# Editing a nanobody against a putative pterin-4-alpha-carbinolamine dehydratase

The target was a putative pterin-4-alpha-carbinolamine dehydratase from Alphaproteobacteria. All structures and binding outcomes here were computed, and none was measured in an experiment.

Target sequence: MATKLTSEELNDAVGGLDGWTKVDGRDAIEKTFKFADFGAAFAFMTEVAAKADAMDHHPEWFNVYSTVKVTLATHDAGGVTGLDIELAKFMDAAA

Starting nanobody: QVQLQESGGGLVQPGGSLRLSCIASGRIDSDYIFGWFRQVPGKERTFVSGIFWSGEGTYYVNSVKGRFTISRDRAKNTVYLQMNSLKPEDTAVYYCAALDFKYVRVYWGQGTQVTVSS

Predicted starting complex, target first:
């Protein structure tokens, strides 16, 4: 039931986030999280995984050592929704 | 669905050794990351060591480097933590965690107590 944000709503939402940007050529947002070491990155990923399960809404991500790259979009909506913004805020607080 | 069961904790003298095991039940794909965390009462769980199920790499918090060794046995679906030269500050409940990186899902064991005391 999540509704895709309009371009104006997306711009406003992203402007309220820290370090998230729109993906070129896709209705999605992305951020790269850098941690002091793998342990911090792994702990972050475990917290995000628990939240994603609770929301039934999961990020696209990959990890190289202490770096976690994240892309958020709502596949069923064909773009970014409020679920993506909620998860982005959670990730910023967990990092 | 993955279930984790730790074992091997106990009481040991400073300088002693213990070997923790984490047996995973269920299907474990190559993109899983396993880790050991530890928790002292009143504090958050902290990372101790991690290993990619694929075998690509192992990682350690600085305070255990050279003393702890993480390994895995794919045939037994088991991750081990060999803990040598144990110190009182290593006293904690040790938890095994498995992160299904592809599906963004974490599983935790119930923990095993390690106590390092004279």
């Amino acid at each position: 039931m999540a509704t895709k944000l309009t371009s104006e709503e997306l711009n406003d939402a992203v402007g309220g986030l820290d370090g998230w940007t729109k993906v070129d050529g896709r209705d999605a947002i992305e951020k790269t999280f850098k941690f002091a070491d793998f342990g911090a990155a792994f702990a972050f990923m475990t917290e995000v995984a628990a939240k994603a399960d609770a929301m039934d809404h999961h990020p696209e991500w990959f990890n190289v050592y202490s770096t976690v790259k994240v892309t958020l979009a709502t596949h069923d909506a064909g773009g970014v929704t409020g679920l993506d913004i909620e998860l982005a805020k959670f990730m910023d607080a967990a990092a | 669905q993955v279930q984790l069961q730790e074992s091997g904790g106990g009481l040991v003298q400073p300088g002693g050794s213990l070997r923790l095991s984490c047996i995973a039940s269920g299907r474990i794909d190559s993109d899983y990351i396993f880790g050991w965390f530890r928790q002292v009462p009143g504090k958050e769980r902290t990372f101790v060591s991690g290993i990619f199920w694929s075998g690509e790499g192992t990682y350690y918090v600085n305070s255990v480097k050279g003393r702890f060794t993480i390994s895995r046995d794919r045939a037994k679906n088991t991750v081990y933590l060999q803990m040598n030269s144990l110190k009182p500050e290593d006293t904690a409940v040790y938890y095994c965690a498995a992160l299904d990186f592809k599906y963004v899902r974490v599983y935790w064991g119930q923990g095993t107590q390690v106590t390092v005391s004279s």

Residues are numbered sequentially along each chain, not by an antibody scheme.

The starting binder lay across a target helix and the neighbouring strand and loops. Binder I33 (CDR1), F37 and F47 (framework) and L99 (CDR3) gathered around target F42, while F52 and Y59 (CDR2) met target F38. Along CDR3, F101 and V104 rested against target W61, R105 paired with target D53, and V106 covered target T46 and A49. Each variant was built on the template, meaning the best design so far, and compared with it.

## 1. F101L

Editing the binder's CDR3 with F101L was predicted to strengthen binding greatly. Phenylalanine had contacted target M45, W61, F62 and N63. Leucine reached only M45 and W61, but kept the backbone hydrogen bond to W61. A smaller, non-aromatic side chain may have settled more comfortably between helix and strand. This variant became the template.

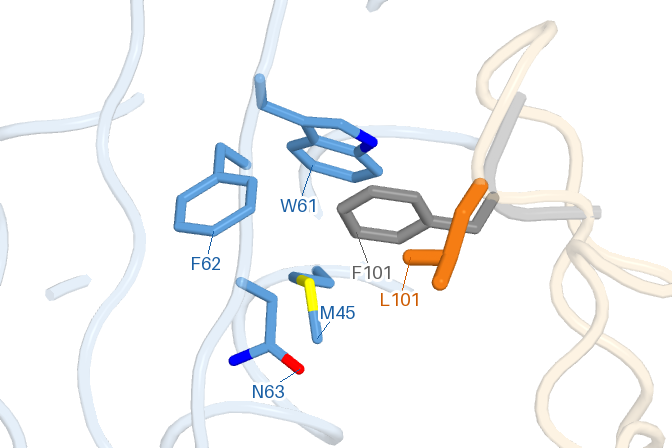
F101L near target M45, W61, F62 and N63, with the old side chain gray, the new one orange and target residues blue. Dashes in these pictures mark polar contacts in a single prediction; the text goes by what most predictions agree on, which may be fewer bonds.

## 2. V104I

With V104I in CDR3, predicted affinity fell sharply. Both side chains lay against target A49, H58, P59 and W61, so the contacts alone did not explain the drop. One possibility was that the site had no room for an extra carbon.

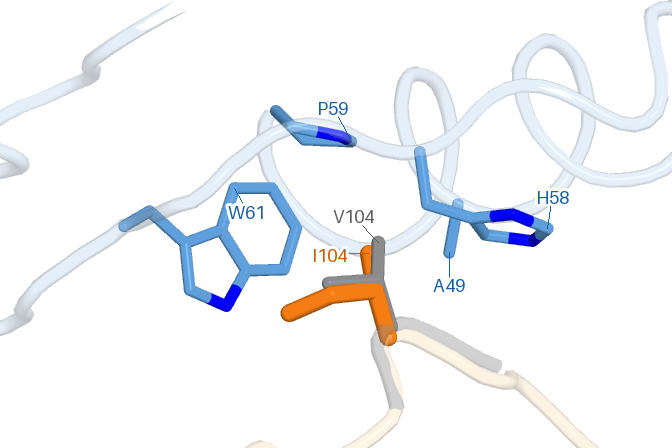
V104I beside target A49, H58, P59 and W61.

## 3. R105N

R105N, also in CDR3, weakened the modelled interaction. Arginine had formed a salt bridge with target D53, whereas the shorter, neutral asparagine only grazed target A49, D53 and H58. Losing that charge pair was the likely cost.

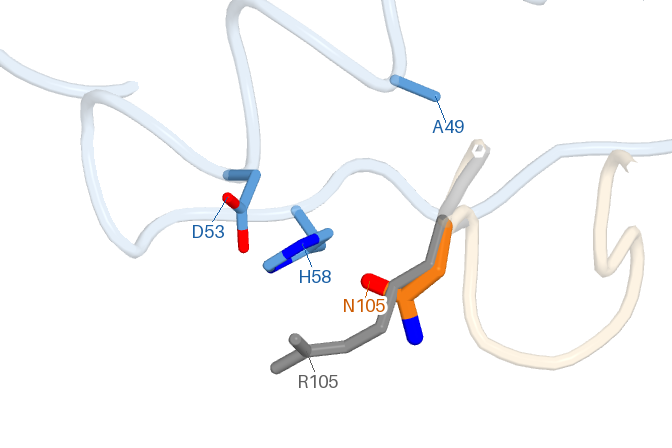
R105N with target A49, D53 and H58.

## 4. F34Y

Predicted binding was much weaker after F34Y in CDR1. Either ring made only marginal contact with target F42, leaving the result unexplained at the interface. The added hydroxyl may have been poorly accommodated within the nanobody itself.

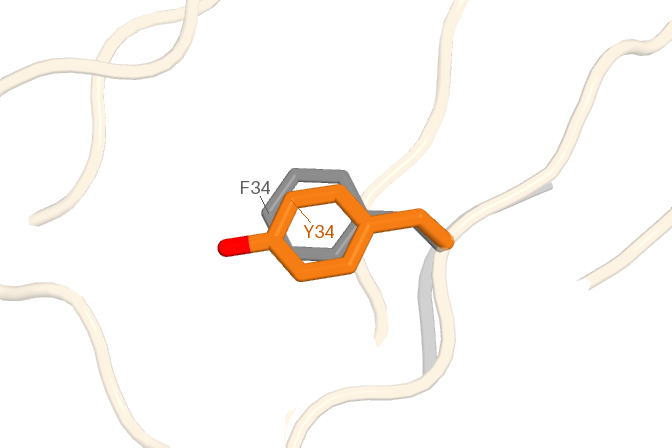
F34Y, with no target residue near enough to be drawn.

## 5. V104T

The CDR3 edit V104T lowered predicted affinity substantially. Threonine, similar to valine in size, kept the contacts with target A49, H58, P59 and W61. It replaced a methyl with a hydroxyl, however, which was probably costly to bury against this largely nonpolar patch.

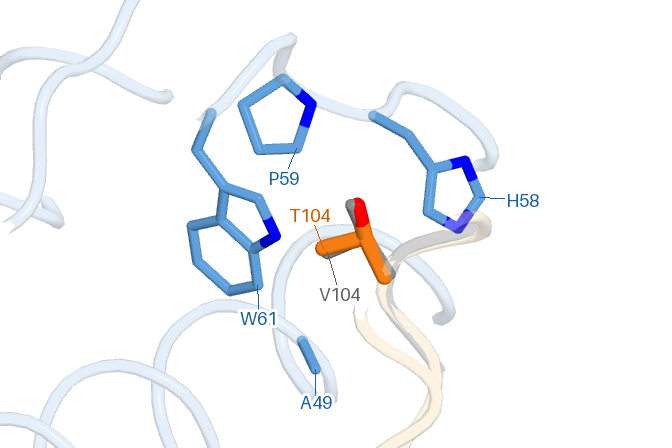
V104T among target A49, H58, P59 and W61.

## 6. F34M

F34M in CDR1 was predicted to strengthen binding. Like phenylalanine, methionine scarcely reached target F42, so no new contact accounted for the gain. A flexible, nonpolar chain may have supported the binding surface from within better than either aromatic ring. The edit joined F101L in the template.

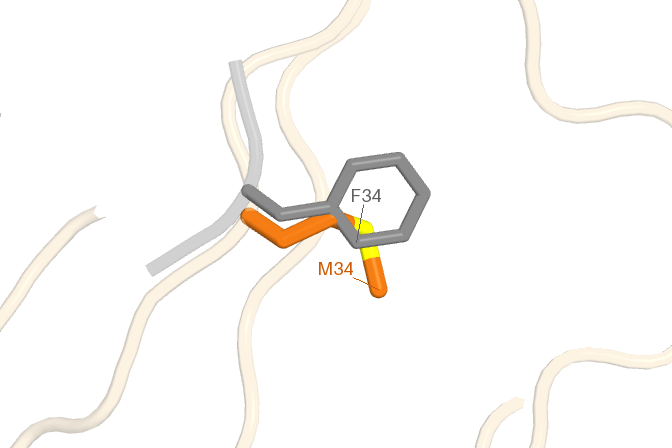
F34M, shown without target residues because none lies close enough.

## 7. V104P

The modelled interaction became far weaker with V104P. Proline still met target P59 and W61 but lost A49 and H58, while binder F37 gained a contact with target T46. Proline restricts the backbone and lacks an amide hydrogen, so it may have distorted CDR3.

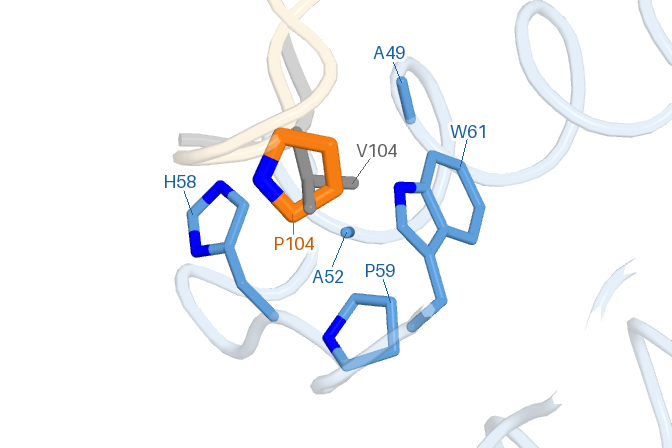
V104P with target A49, A52, H58, P59 and W61.

## 8. V104R

V104R caused a large fall in predicted affinity. Valine had nestled against target A49, H58, P59 and W61, but with arginine the complex could not be modelled reliably. A long, charged side chain presumably did not fit this compact site.

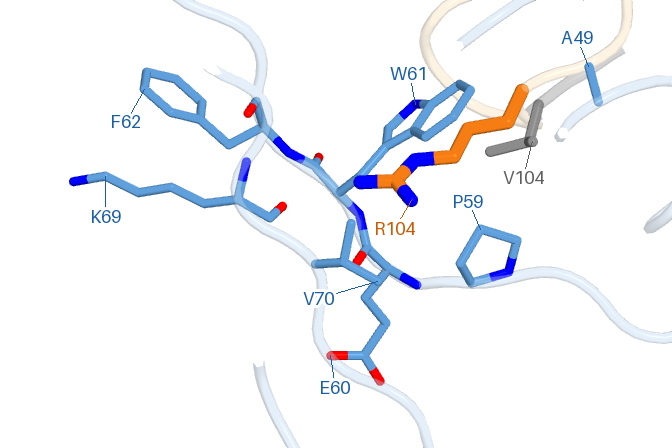
V104R laid onto the earlier design's pose, near target A49, P59, W61 and F62.

## 9. I33A

Trimming CDR1 with I33A was predicted to weaken binding severely. In the template, isoleucine touched both target F38 and F42. Alanine reached only F42, and binder F47 also lost its hold on F38. Isoleucine's bulk seemed to help keep this hydrophobic cluster together.

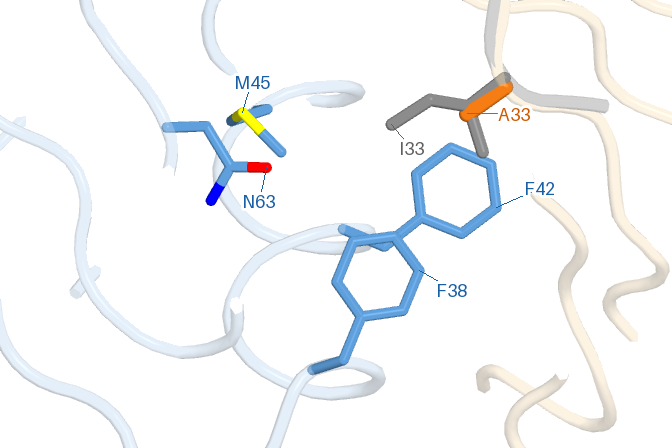
I33A facing target F38, F42, M45 and N63.

## 10. Y59D

Predicted binding was weaker with Y59D in CDR2. Tyrosine had leaned on target F38 and Y65. Aspartate kept the F38 contact and formed hydrogen bonds to the backbone of target F38 and G39, but it lost Y65 and brought a negative charge close to target D37. Repulsion and lost packing probably outweighed the new bonds.

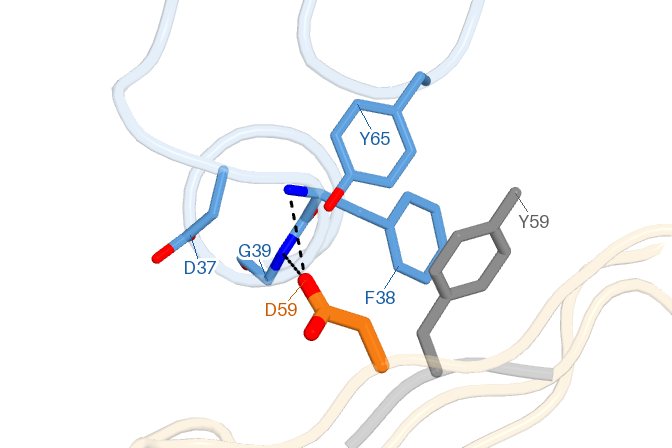
Y59D near target D37, F38, G39 and Y65.

## 11. F52Y

Predicted affinity rose with F52Y in CDR2. The ring stayed against target F38, and tyrosine added hydrogen bonds to target N63 and the backbone of target Y65. Its hydroxyl apparently found polar partners without sacrificing packing. The edit was carried forward alongside F34M and F101L.

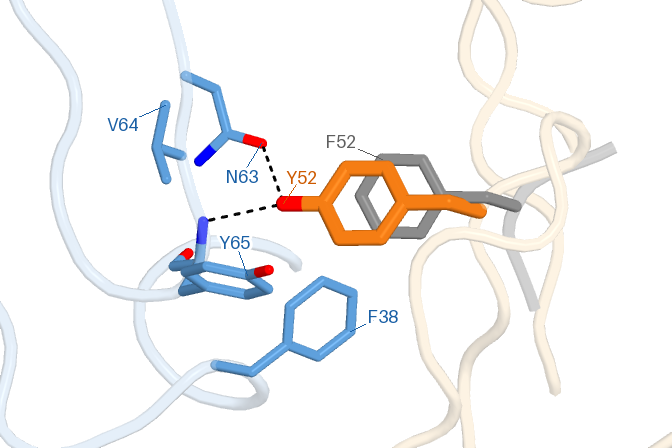
F52Y with target F38, N63, V64 and Y65.

## 12. G50L

G50L in CDR2 made the modelled interaction much weaker. Glycine had only skimmed target F38, whereas leucine pressed against F38 and F42. Meanwhile binder F47 lost its F38 contact, and binder Y52 lost both hydrogen bonds. The added bulk seemed to displace better interactions nearby.

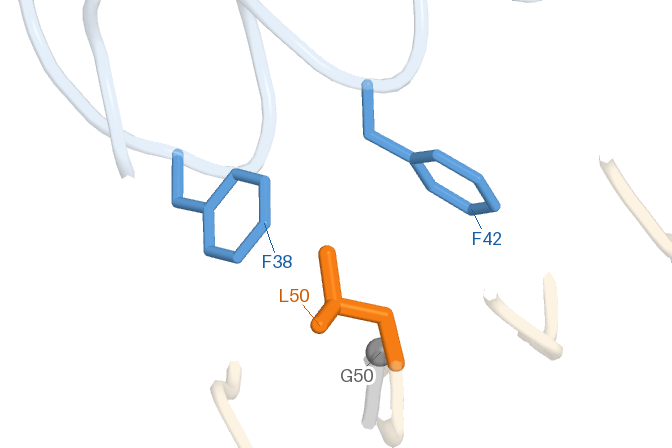
G50L next to target F38 and F42.

## 13. L101F

The reversion L101F was predicted to weaken binding greatly. The backbone hydrogen bond to target W61 survived, but phenylalanine did not keep leucine's packing against target M45. This agreed with the first variant and again suggested that leucine's shape suited the site better.

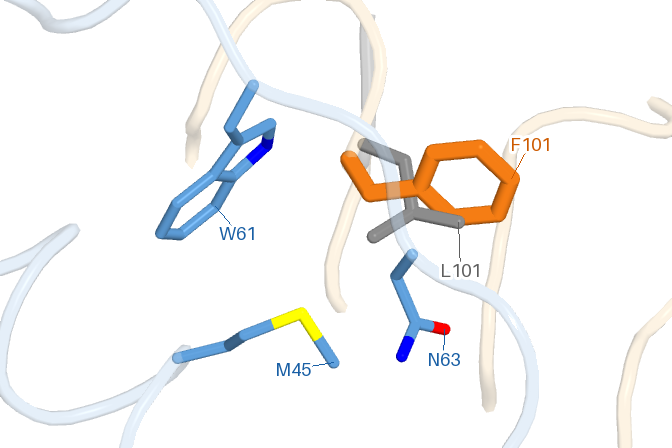
L101F beside target M45, W61 and N63.

## 14. V104A

V104A left predicted binding essentially unchanged. Alanine gave up target A49 but still touched H58, P59 and W61. The site thus appeared to tolerate a smaller nonpolar residue, though not extra bulk, polarity or proline. The template kept valine.

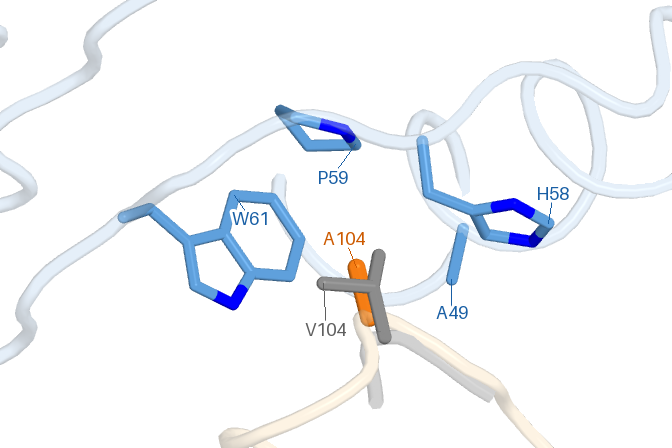
V104A with target A49, H58, P59 and W61.

## 15. G50R

With G50R, predicted affinity dropped steeply. Glycine's faint contact with target F38 gave way to a complex with no dependable placement of the binder. Arginine probably crowded the target's aromatic patch as leucine had, while also bringing a charge to it.

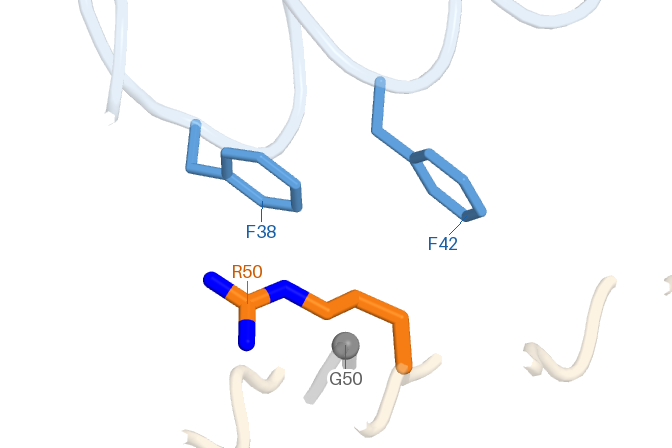
G50R near target F38 and F42.

## 16. Y52T

Predicted binding was far weaker after Y52T. Tyrosine had packed against target F38 and hydrogen-bonded to N63 and the Y65 backbone, while threonine held no consistent target contact. Despite its own hydroxyl, it was probably too short to reach those partners.

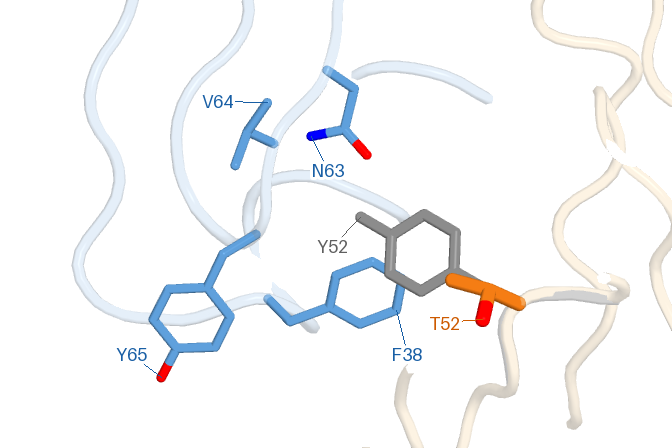
Y52T with target F38, N63, V64 and Y65.

## 17. G50Y

G50Y greatly weakened the modelled interaction. Where glycine had sat just within reach of target F38, tyrosine left the binding mode uncertain. Aliphatic, charged and aromatic replacements had now all fared poorly, which pointed to a lack of space.

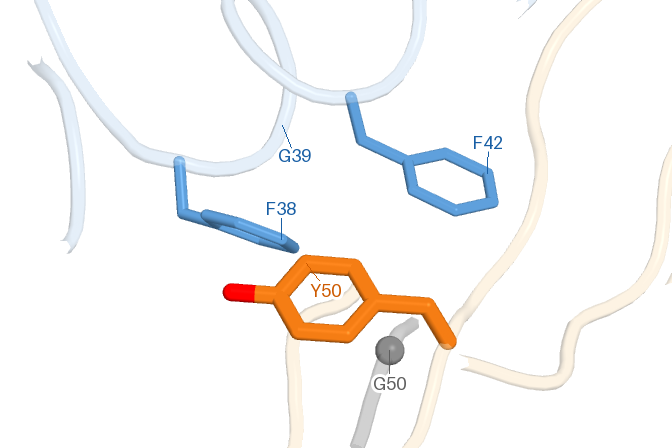
G50Y beside target F38, G39 and F42.

## 18. L99R

The CDR3 edit L99R was predicted to weaken binding drastically. Leucine had rested on target F42 and M45, and the arginine variant yielded no trustworthy arrangement of the complex. Burying a charge against these hydrophobic residues was the likely problem.

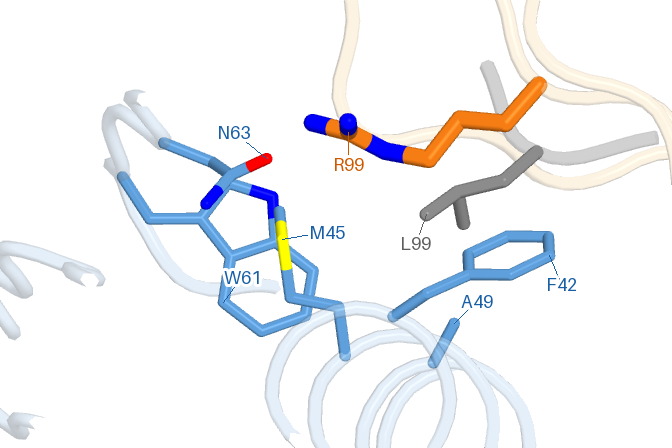
L99R among target F42, M45, A49, W61 and N63.

## The final design

The best design carried F34M, F52Y and F101L. Its predicted binding was much stronger than that of the starting nanobody, and its interface was modelled with confidence.

Final nanobody: QVQLQESGGGLVQPGGSLRLSCIASGRIDSDYIMGWFRQVPGKERTFVSGIYWSGEGTYYVNSVKGRFTISRDRAKNTVYLQMNSLKPEDTAVYYCAALDLKYVRVYWGQGTQVTVSS

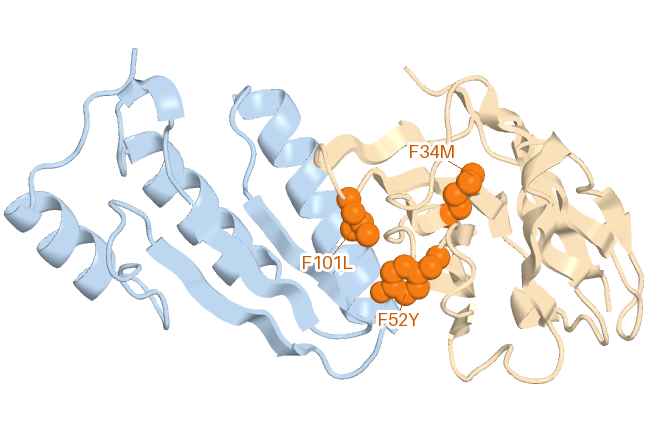
The final complex, with the target pale blue, the binder pale orange and side chains that differ from the start as orange spheres.

## What this target wants from a binder

The predictions favored hydrophobic cover for target F38, F42 and M45, supplied by binder I33, F37, F47, L99 and L101. Position 33 preferred isoleucine's bulk to alanine, and position 101 preferred leucine to phenylalanine, with its backbone bonded to target W61. Position 104 suited a small nonpolar residue, valine or alanine, against target H58, P59 and W61. Binder V106 and W108 also covered the helix around target T46, but were not varied.

Polar groups were favored where they had partners: binder Y52 reached target N63 and the Y65 backbone, and binder R105 paired with target D53 and hydrogen-bonded to H58. Tyrosine at 59 maintained packing against target F38 and Y65. Methionine was preferred at 34, probably for an indirect reason.

The predictions argued against bulky replacements for binder G50, an acid near target D37, arginine at 99, tyrosine at 34, a short residue at 52, and larger, polar or proline residues at 104. Overall, they favored a close fit that preserved neighbouring interactions over simply adding contacts.